Edits to an antibody Fv against a DUF1330 domain-containing protein

A tryptophan, set on a helix between a proline and an isoleucine, is the most distinctive residue of the site studied on this DUF1330 domain-containing protein from Actinomycetes. All structures and binding outcomes described here were computational predictions, not experimental measurements.

Target sequence: MSAYMVIDIHPTDAEAMAEYAAGALPILERFGGRVVAFDPRPVPLEGEWSPTQVIIVEFADKDAVRAYLDSSDYRPWKAIRQSASLGRSVAVDGVPA

Starting Fv: VH: QVQLVQSGAEVKKPGESVKVSCKASGYTFTSSAIHWVRQAPGQGLEWMGWIFAKTGVTQYNEKFKGRVTITADKSTSTAYMELSSLRSEDTAVYYCARGPTSFRYWGQGTTVTVSS VL: DIQMTQSPSSLSASVGDRVTITCKASQNISSNLAWYQQKPGKAPKLLISSASKLQSGVPSRFSGSGSGTDFTLTISSLQPEDFATYFCQQLYNPPYTFGQGTKVEIK

Here is the predicted structure of the unmutated complex.
Amino acid sequence: MSAYMVIDIHPTDAEAMAEYAAGALPILERFGGRVVAFDPRPVPLEGEWSPTQVIIVEFADKDAVRAYLDSSDYRPWKAIRQSASLGRSVAVDGVPA
Amino acid sequence: QVQLVQSGAEVKKPGESVKVSCKASGYTFTSSAIHWVRQAPGQGLEWMGWIFAKTGVTQYNEKFKGRVTITADKSTSTAYMELSSLRSEDTAVYYCARGPTSFRYWGQGTTVTVSS
Amino acid sequence: DIQMTQSPSSLSASVGDRVTITCKASQNISSNLAWYQQKPGKAPKLLISSASKLQSGVPSRFSGSGSGTDFTLTISSLQPEDFATYFCQQLYNPPYTFGQGTKVEIK
Repeated sequence: MSAYMVIDIHPTDAEAMAEYAAGALPILERFGGRVVAFDPRPVPLEGEWSPTQVIIVEFADKDAVRAYLDSSDYRPWKAIRQSASLGRSVAVDGVPA
Repeated sequence: QVQLVQSGAEVKKPGESVKVSCKASGYTFTSSAIHWVRQAPGQGLEWMGWIFAKTGVTQYNEKFKGRVTITADKSTSTAYMELSSLRSEDTAVYYCARGPTSFRYWGQGTTVTVSS
Repeated sequence: DIQMTQSPSSLSASVGDRVTITCKASQNISSNLAWYQQKPGKAPKLLISSASKLQSGVPSRFSGSGSGTDFTLTISSLQPEDFATYFCQQLYNPPYTFGQGTKVEIK
């Protein structure tokens, strides 16, 4: 059973976000993360939600998501992302196979 | 065009400190990390740490923890690396470098010689 | 720390030769590897990023391959300007360590 981190992010500094992506992706991979969706033009379907960019990352479980986000390796990259974007995220459980 | 220009050569005695500057131009200084790498004579390259100028966030190679301080001055687009309690084995060329995925841009290097 | 071991430490070759340099990581680094060229008295120059991505302005005779722990830099037909020292670097986990270098000399 997988978990999915769903990320709603609006970049405000493209060069900083490129730096973040280069540094953070290896860390994400070490914690077992796999990007399964990356959409800079999501289609609003219903409600008052019009995100700029949505990313979905698969992990083994929610504990793996927390381990990644709380890791000392990720911490400096988190600061860069927060300085260069506006966003929010949640982790959800996938359905059993 | 991206350019990193470092301060001139330094001669120091053991126990002293050295501060090397790296002035950046041709890109948005606050949107990129500056790394520091050194190379002792006839030796390989050794990563020392990095700073992200916008936030002041740093990460250091633990080998140098307690002796290295990396800082940035946003108003002058200049990064600094200070190494304290110098030893003869700190004799090296010190480079600053940047790039989003790999070190595409390098300073010209600053030779630091530590001798009694 | 992730150790990067290059082979050979030096080699002698003639213009036109095919040259192969290997780099082994002490653990899986996926494709997070860069190759640099360094000439005496100069800063390193980036040739290859992400194990195989040739940098703009770098001649196509340079190529990189590998993933995981075993990586190769190949120069298909050595030119006079290619006599230099070559370094690999992992960018997977800090400290971002380099290999010890491979010196390519004129035979």

Binder residues carry HC or LC for heavy or light chain, numbered sequentially along each; all others are the target's. Initially, HC W50 lay against that tryptophan, W77, and its neighbors P76 and I80. CDR-H1 met D13, E15, A16 and E19, while the light chain reached P26 and R30. Each candidate was compared with the parent sequence, the best design up to that point.

Candidate 1, HC P100R/LC Y92W, was expected to be a much weaker binder. In CDR-H3, HC P100 had grazed A18, E19 and A22; in CDR-L3, LC Y92 had rested on P26 and R30. No reliable pose emerged. Replacing a rigid proline may have disturbed its loop, but neither edit could be singled out.

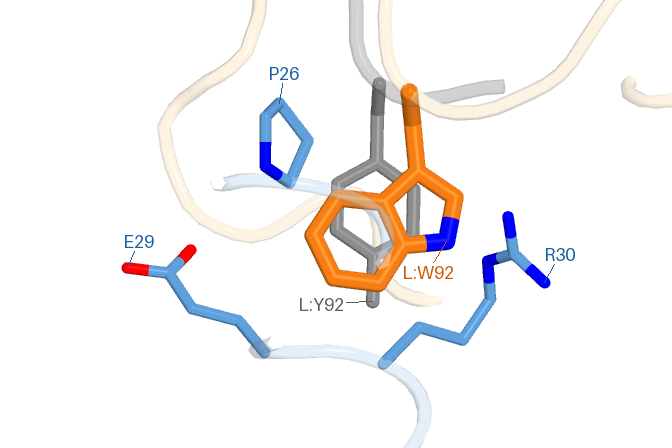
LC Y92W with target P26, E29 and R30; in close-ups the old side chain is gray, the new one orange and the target's residues blue. Throughout, dashed lines are the polar contacts of just the one model drawn; the discussion ignores those that don't recur across predictions.

Candidate 2, HC A33Y/LC Y96R, was strongly disfavored by the calculation. HC A33 in CDR-H1 had sat against E19, and LC Y96 in CDR-L3 had brushed W77. The complex could not be modelled confidently. Tyrosine may have been too bulky, or arginine's charge unsuited to the tryptophan's surroundings.

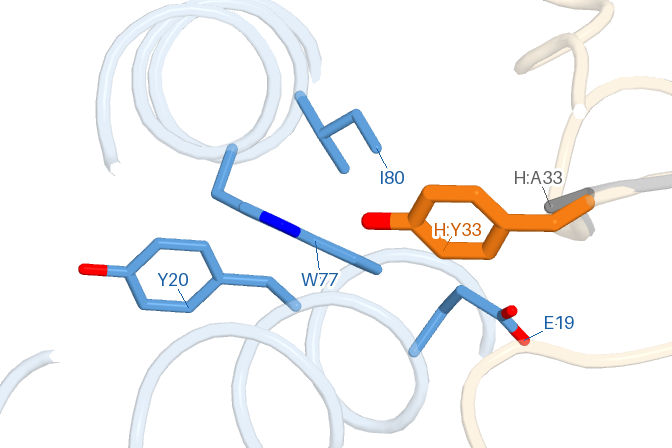
HC A33Y, laid onto the earlier design's pose, with target E19, Y20, W77 and I80.

Candidate 3, HC S32R/HC W50Y, was predicted to weaken binding greatly. It replaced a CDR-H1 serine hydrogen-bonded to E19 and the CDR-H2 tryptophan covering P76, W77 and I80. No dependable pose resulted, so poorer coverage by the smaller ring was only one possible cause.

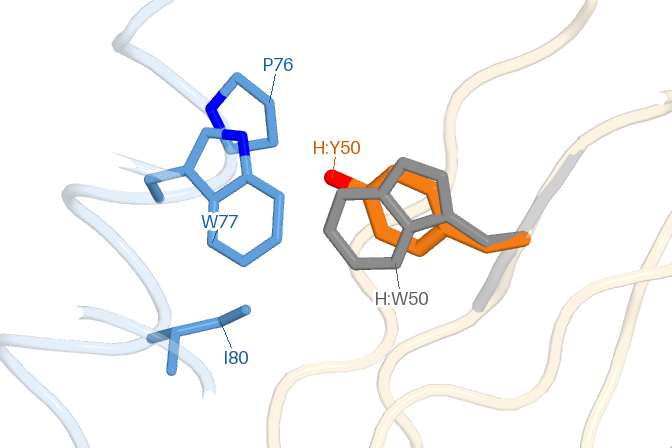
HC W50Y, laid onto the earlier design's pose, with target P76, W77 and I80.

Candidate 4, HC S32R/HC T55L, was predicted to be very damaging. HC T55 in CDR-H2 had only skimmed A79 and S83, and the pose was again uncertain. The arginine shared with candidate 3 was a suspect, though not tested alone.

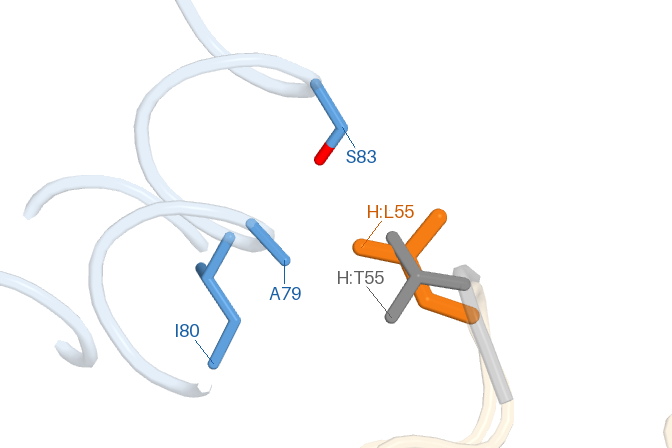
HC T55L with target A79, I80 and S83.

Candidate 5, HC A33L, was expected to be a much stronger binder. Where alanine had contacted only E19, leucine also reached W77, and its backbone hydrogen-bonded to E19. HC S31 gained a backbone-to-backbone hydrogen bond with A16, although LC N32 eased away from P26. A medium-sized aliphatic side chain apparently filled space beside the tryptophan that alanine left empty. This became the parent sequence.

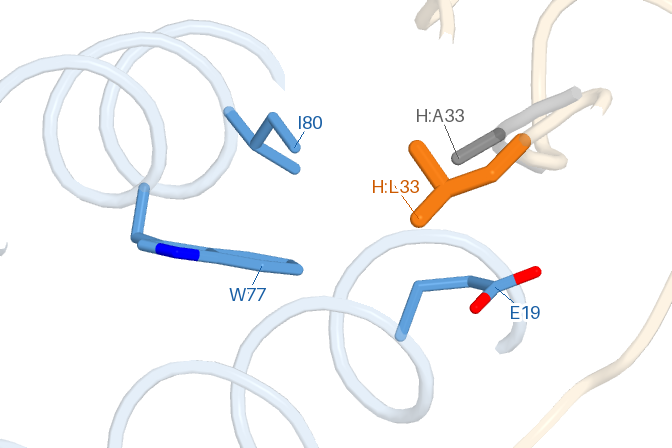
HC A33L with target E19, W77 and I80.

Candidate 6, HC G99E, was predicted to weaken binding severely. This CDR-H3 glycine had lain just within reach of E19. The glutamate instead met P76 and formed a salt bridge with R75, in a different pose. An added acid so near E19 may have made the original arrangement unfavorable.

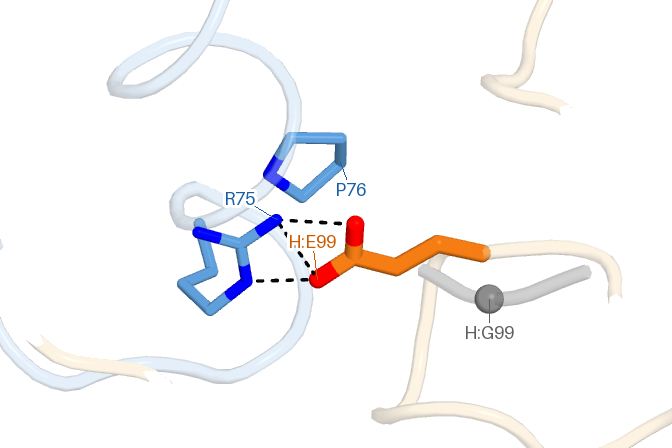
HC G99E with target R75 and P76, the old binder laid onto the new pose.

Candidate 7, HC F52M, was disfavored by the calculation. Methionine kept the CDR-H2 phenylalanine's contacts with A16 and I80 and added E19. The contacts alone did not explain the result; a rigid ring may fit this nonpolar surface better than a flexible chain.

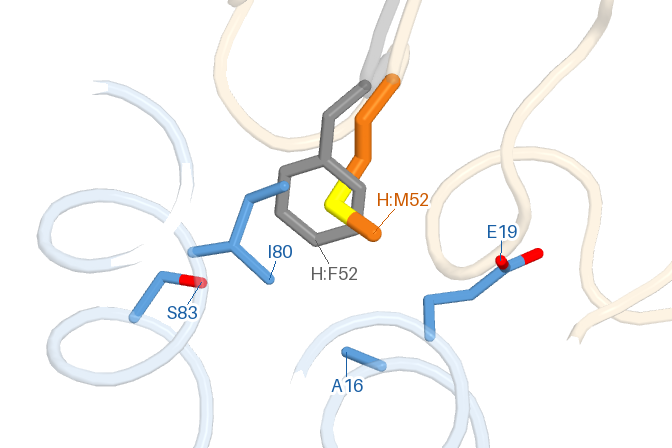
HC F52M with target A16, E19, I80 and S83.

Candidate 8, LC L91K/LC N93S, was predicted to be tolerated, with essentially no change. At the first of these CDR-L3 positions, lysine, like leucine, hardly reached P26. At the second, serine still lay against R30 but lacked asparagine's hydrogen bond, which therefore seemed dispensable in this pairing. The parent sequence was retained.

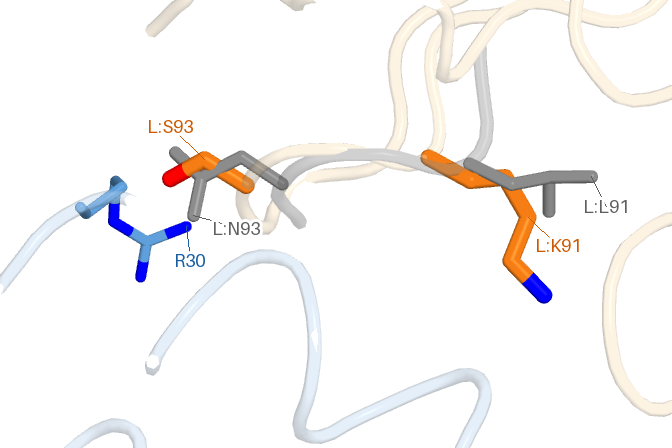
LC N93S and LC L91K with target R30.

Candidate 9, HC S32G/HC F52W, was expected to be a far weaker binder. Glycine, like serine in the parent sequence, made only glancing contact with E15 and E19. Tryptophan kept A16 and I80 and reached S83, while HC K54 traded packing on S83 for a hydrogen bond to it. HC S31 lost its backbone bond to A16, suggesting that glycine's flexibility or the larger ring had unsettled CDR-H1.

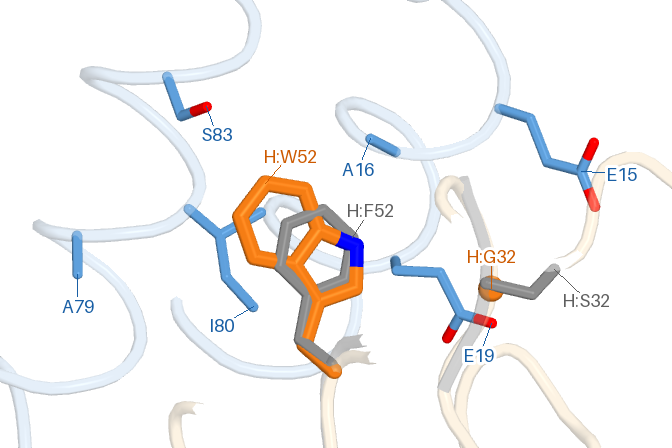
HC F52W and HC S32G with target E15, A16, E19, A79, I80 and S83.

Candidate 10, HC S32R/LC Y92K, was predicted to weaken binding. With HC L33 now present, the arginine formed salt bridges with E15 and E19. The lysine kept P26 and paired with E29 but gave up tyrosine's contact with R30. HC S31 also lost its packing on E15, and LC N93 its packing on R30. Exposed charge pairs, which compete with water, apparently did not repay these losses.

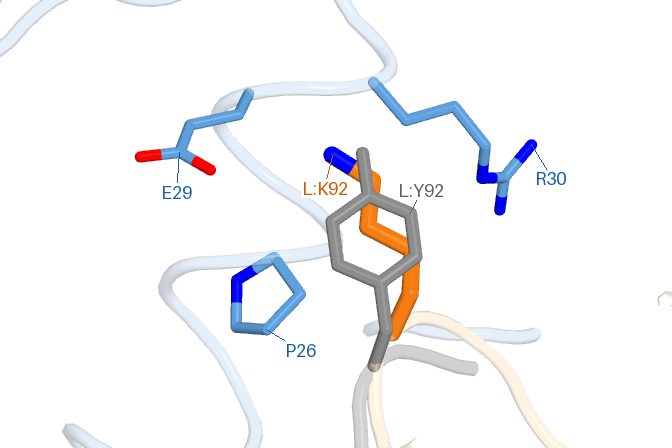
LC Y92K with target P26, E29 and R30.

Candidate 11, HC K54S/HC R98Y, was predicted to be damaging. The CDR-H2 lysine had lain against S83 and hydrogen-bonded to its backbone, whereas the short serine made no lasting contact. In CDR-H3, tyrosine brushed E19 where arginine had held no stable contact, probably too little to compensate.

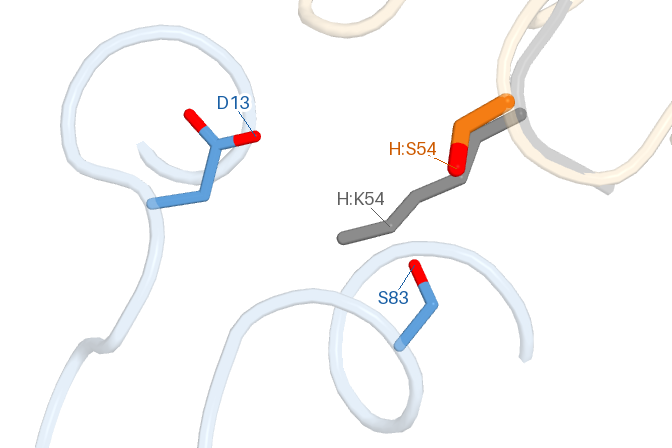
HC K54S with target D13 and S83.

Candidate 12, LC Y92L, was heavily disfavored by the calculation. Leucine retained P26 but lost R30. As the sole edit, it suggested that hydrophobicity was insufficient here, and that a broad aromatic ring was needed to span the proline and the arginine.

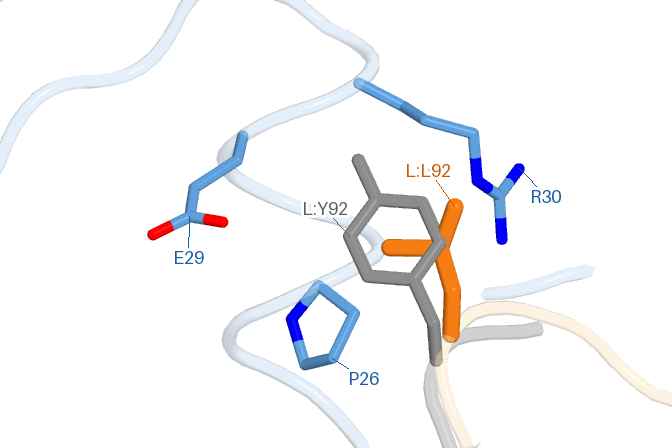
LC Y92L with target P26, E29 and R30.

Candidate 13, HC K54Q/LC Y92L, was expected to be a much weaker binder. It replaced both the lysine at S83 and the ring at R30, and gave no trustworthy pose. Since the leucine alone had been strongly disfavored, the glutamine's effect could not be judged.

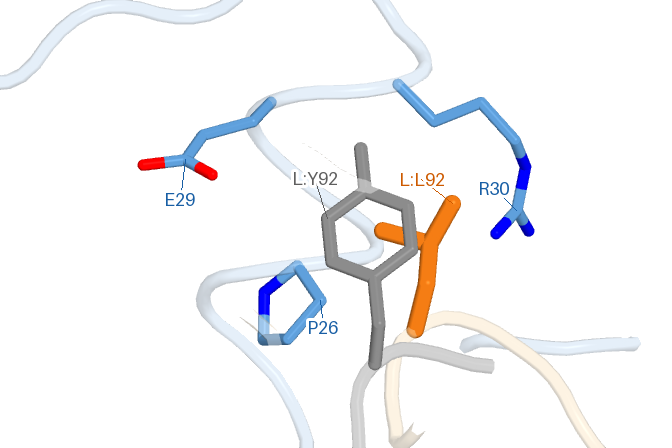
LC Y92L, from the candidate also carrying HC K54Q, with target P26, E29 and R30.

Candidate 14, HC K54V, was predicted to be highly damaging. Valine, short and without a side-chain donor, lost both the packing on S83 and the hydrogen bond to its backbone. Together with the serine variant, this suggested a need for lysine's reach and charged tip.

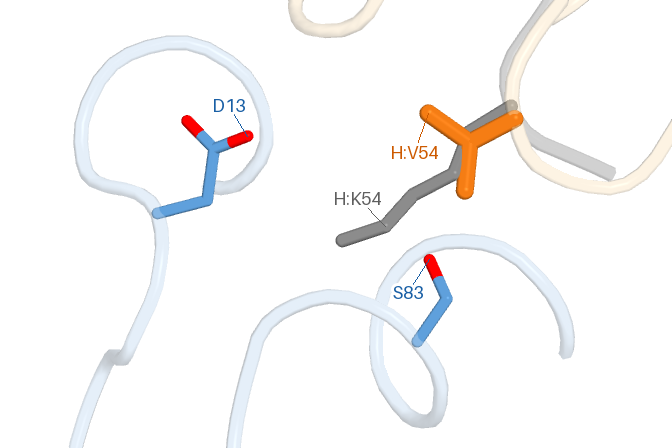
HC K54V with target D13 and S83.

Candidate 15, LC N32H/LC Y92W, was predicted to strengthen binding. In CDR-L1, asparagine had scarcely reached P26, but histidine lay against L25, P26 and E29 and hydrogen-bonded to E29, which also gained a hydrogen bond from LC S30. Tryptophan kept P26 and R30, added E29 and made a backbone hydrogen bond to R30. The two rings seemed to cover this helix more fully, though their contributions were not separated. The tryptophan's presence here also cast suspicion on HC P100R in candidate 1. Both edits entered the parent sequence.

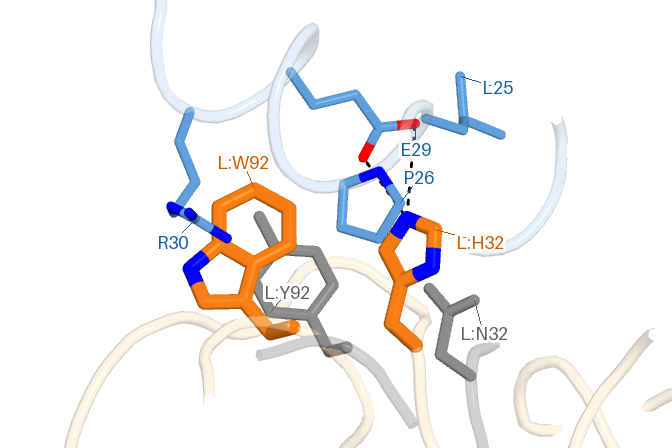
LC Y92W and LC N32H with target L25, P26, E29 and R30.

Candidate 16, HC T55I/LC P94V, was predicted to be advantageous. Threonine had only grazed S83, whereas isoleucine settled against A79 and S83, plausibly extending the nonpolar contact along that helix. Neither proline nor valine at the CDR-L3 position held a lasting target contact, but an indirect contribution remained possible. Both edits were kept.

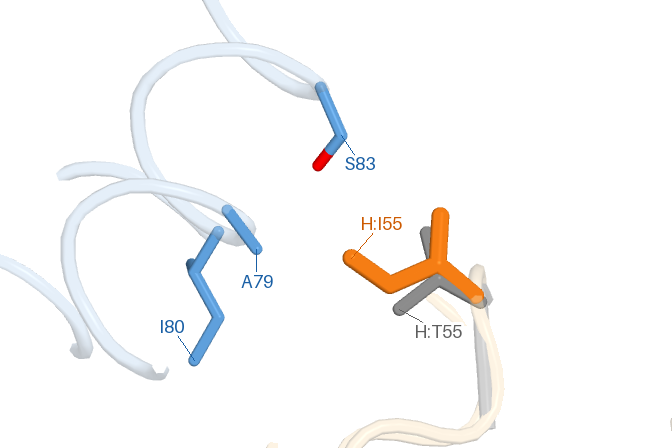
HC T55I with target A79, I80 and S83.

The best design overall carried HC A33L/HC T55I/LC N32H/LC Y92W/LC P94V. Its interface was modelled with confidence, and it was expected to be a much stronger binder than the starting Fv.

Final Fv: VH: QVQLVQSGAEVKKPGESVKVSCKASGYTFTSSLIHWVRQAPGQGLEWMGWIFAKIGVTQYNEKFKGRVTITADKSTSTAYMELSSLRSEDTAVYYCARGPTSFRYWGQGTTVTVSS VL: DIQMTQSPSSLSASVGDRVTITCKASQNISSHLAWYQQKPGKAPKLLISSASKLQSGVPSRFSGSGSGTDFTLTISSLQPEDFATYFCQQLWNVPYTFGQGTKVEIK

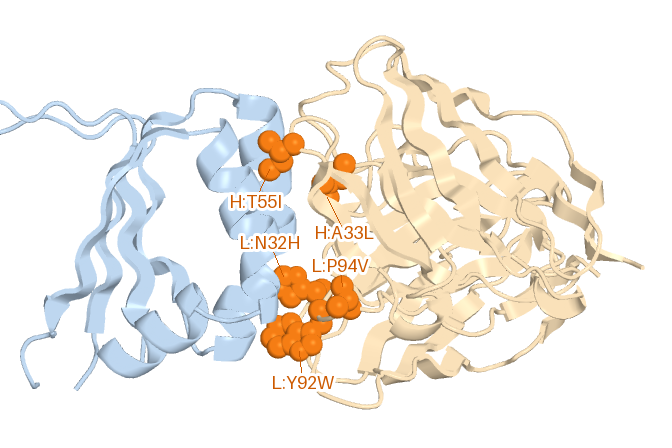
The whole final complex, with the target pale blue, the binder pale orange and side chains differing from the start as orange spheres.

The predictions favored nonpolar coverage of the target helix from P76 to S83: leucine at HC 33 beside W77, phenylalanine at HC 52 between A16 and I80, and probably isoleucine at HC 55, with HC W50 and HC V57 retained. They also favored lysine at HC 54, which in the final model bonded to the S83 backbone and paired with D13. The serines at HC 31 and HC 32 supplied hydrogen bonds to D13, A16 and E19, while HC P100 rested on A18 and E19. Across target L25, P26, E29 and R30, the preference was for rings, with histidine at LC 32 and tryptophan at LC 92.

The calculations argued against nonaromatic residues at LC 92, short side chains at HC 54, methionine at HC 52 and glutamate at HC 99. Every candidate with arginine at HC 32 was also disfavored, always alongside another edit. Despite the site's many charges, the predicted gains came with closer packing and hydrogen bonds, and new salt bridges did not suffice.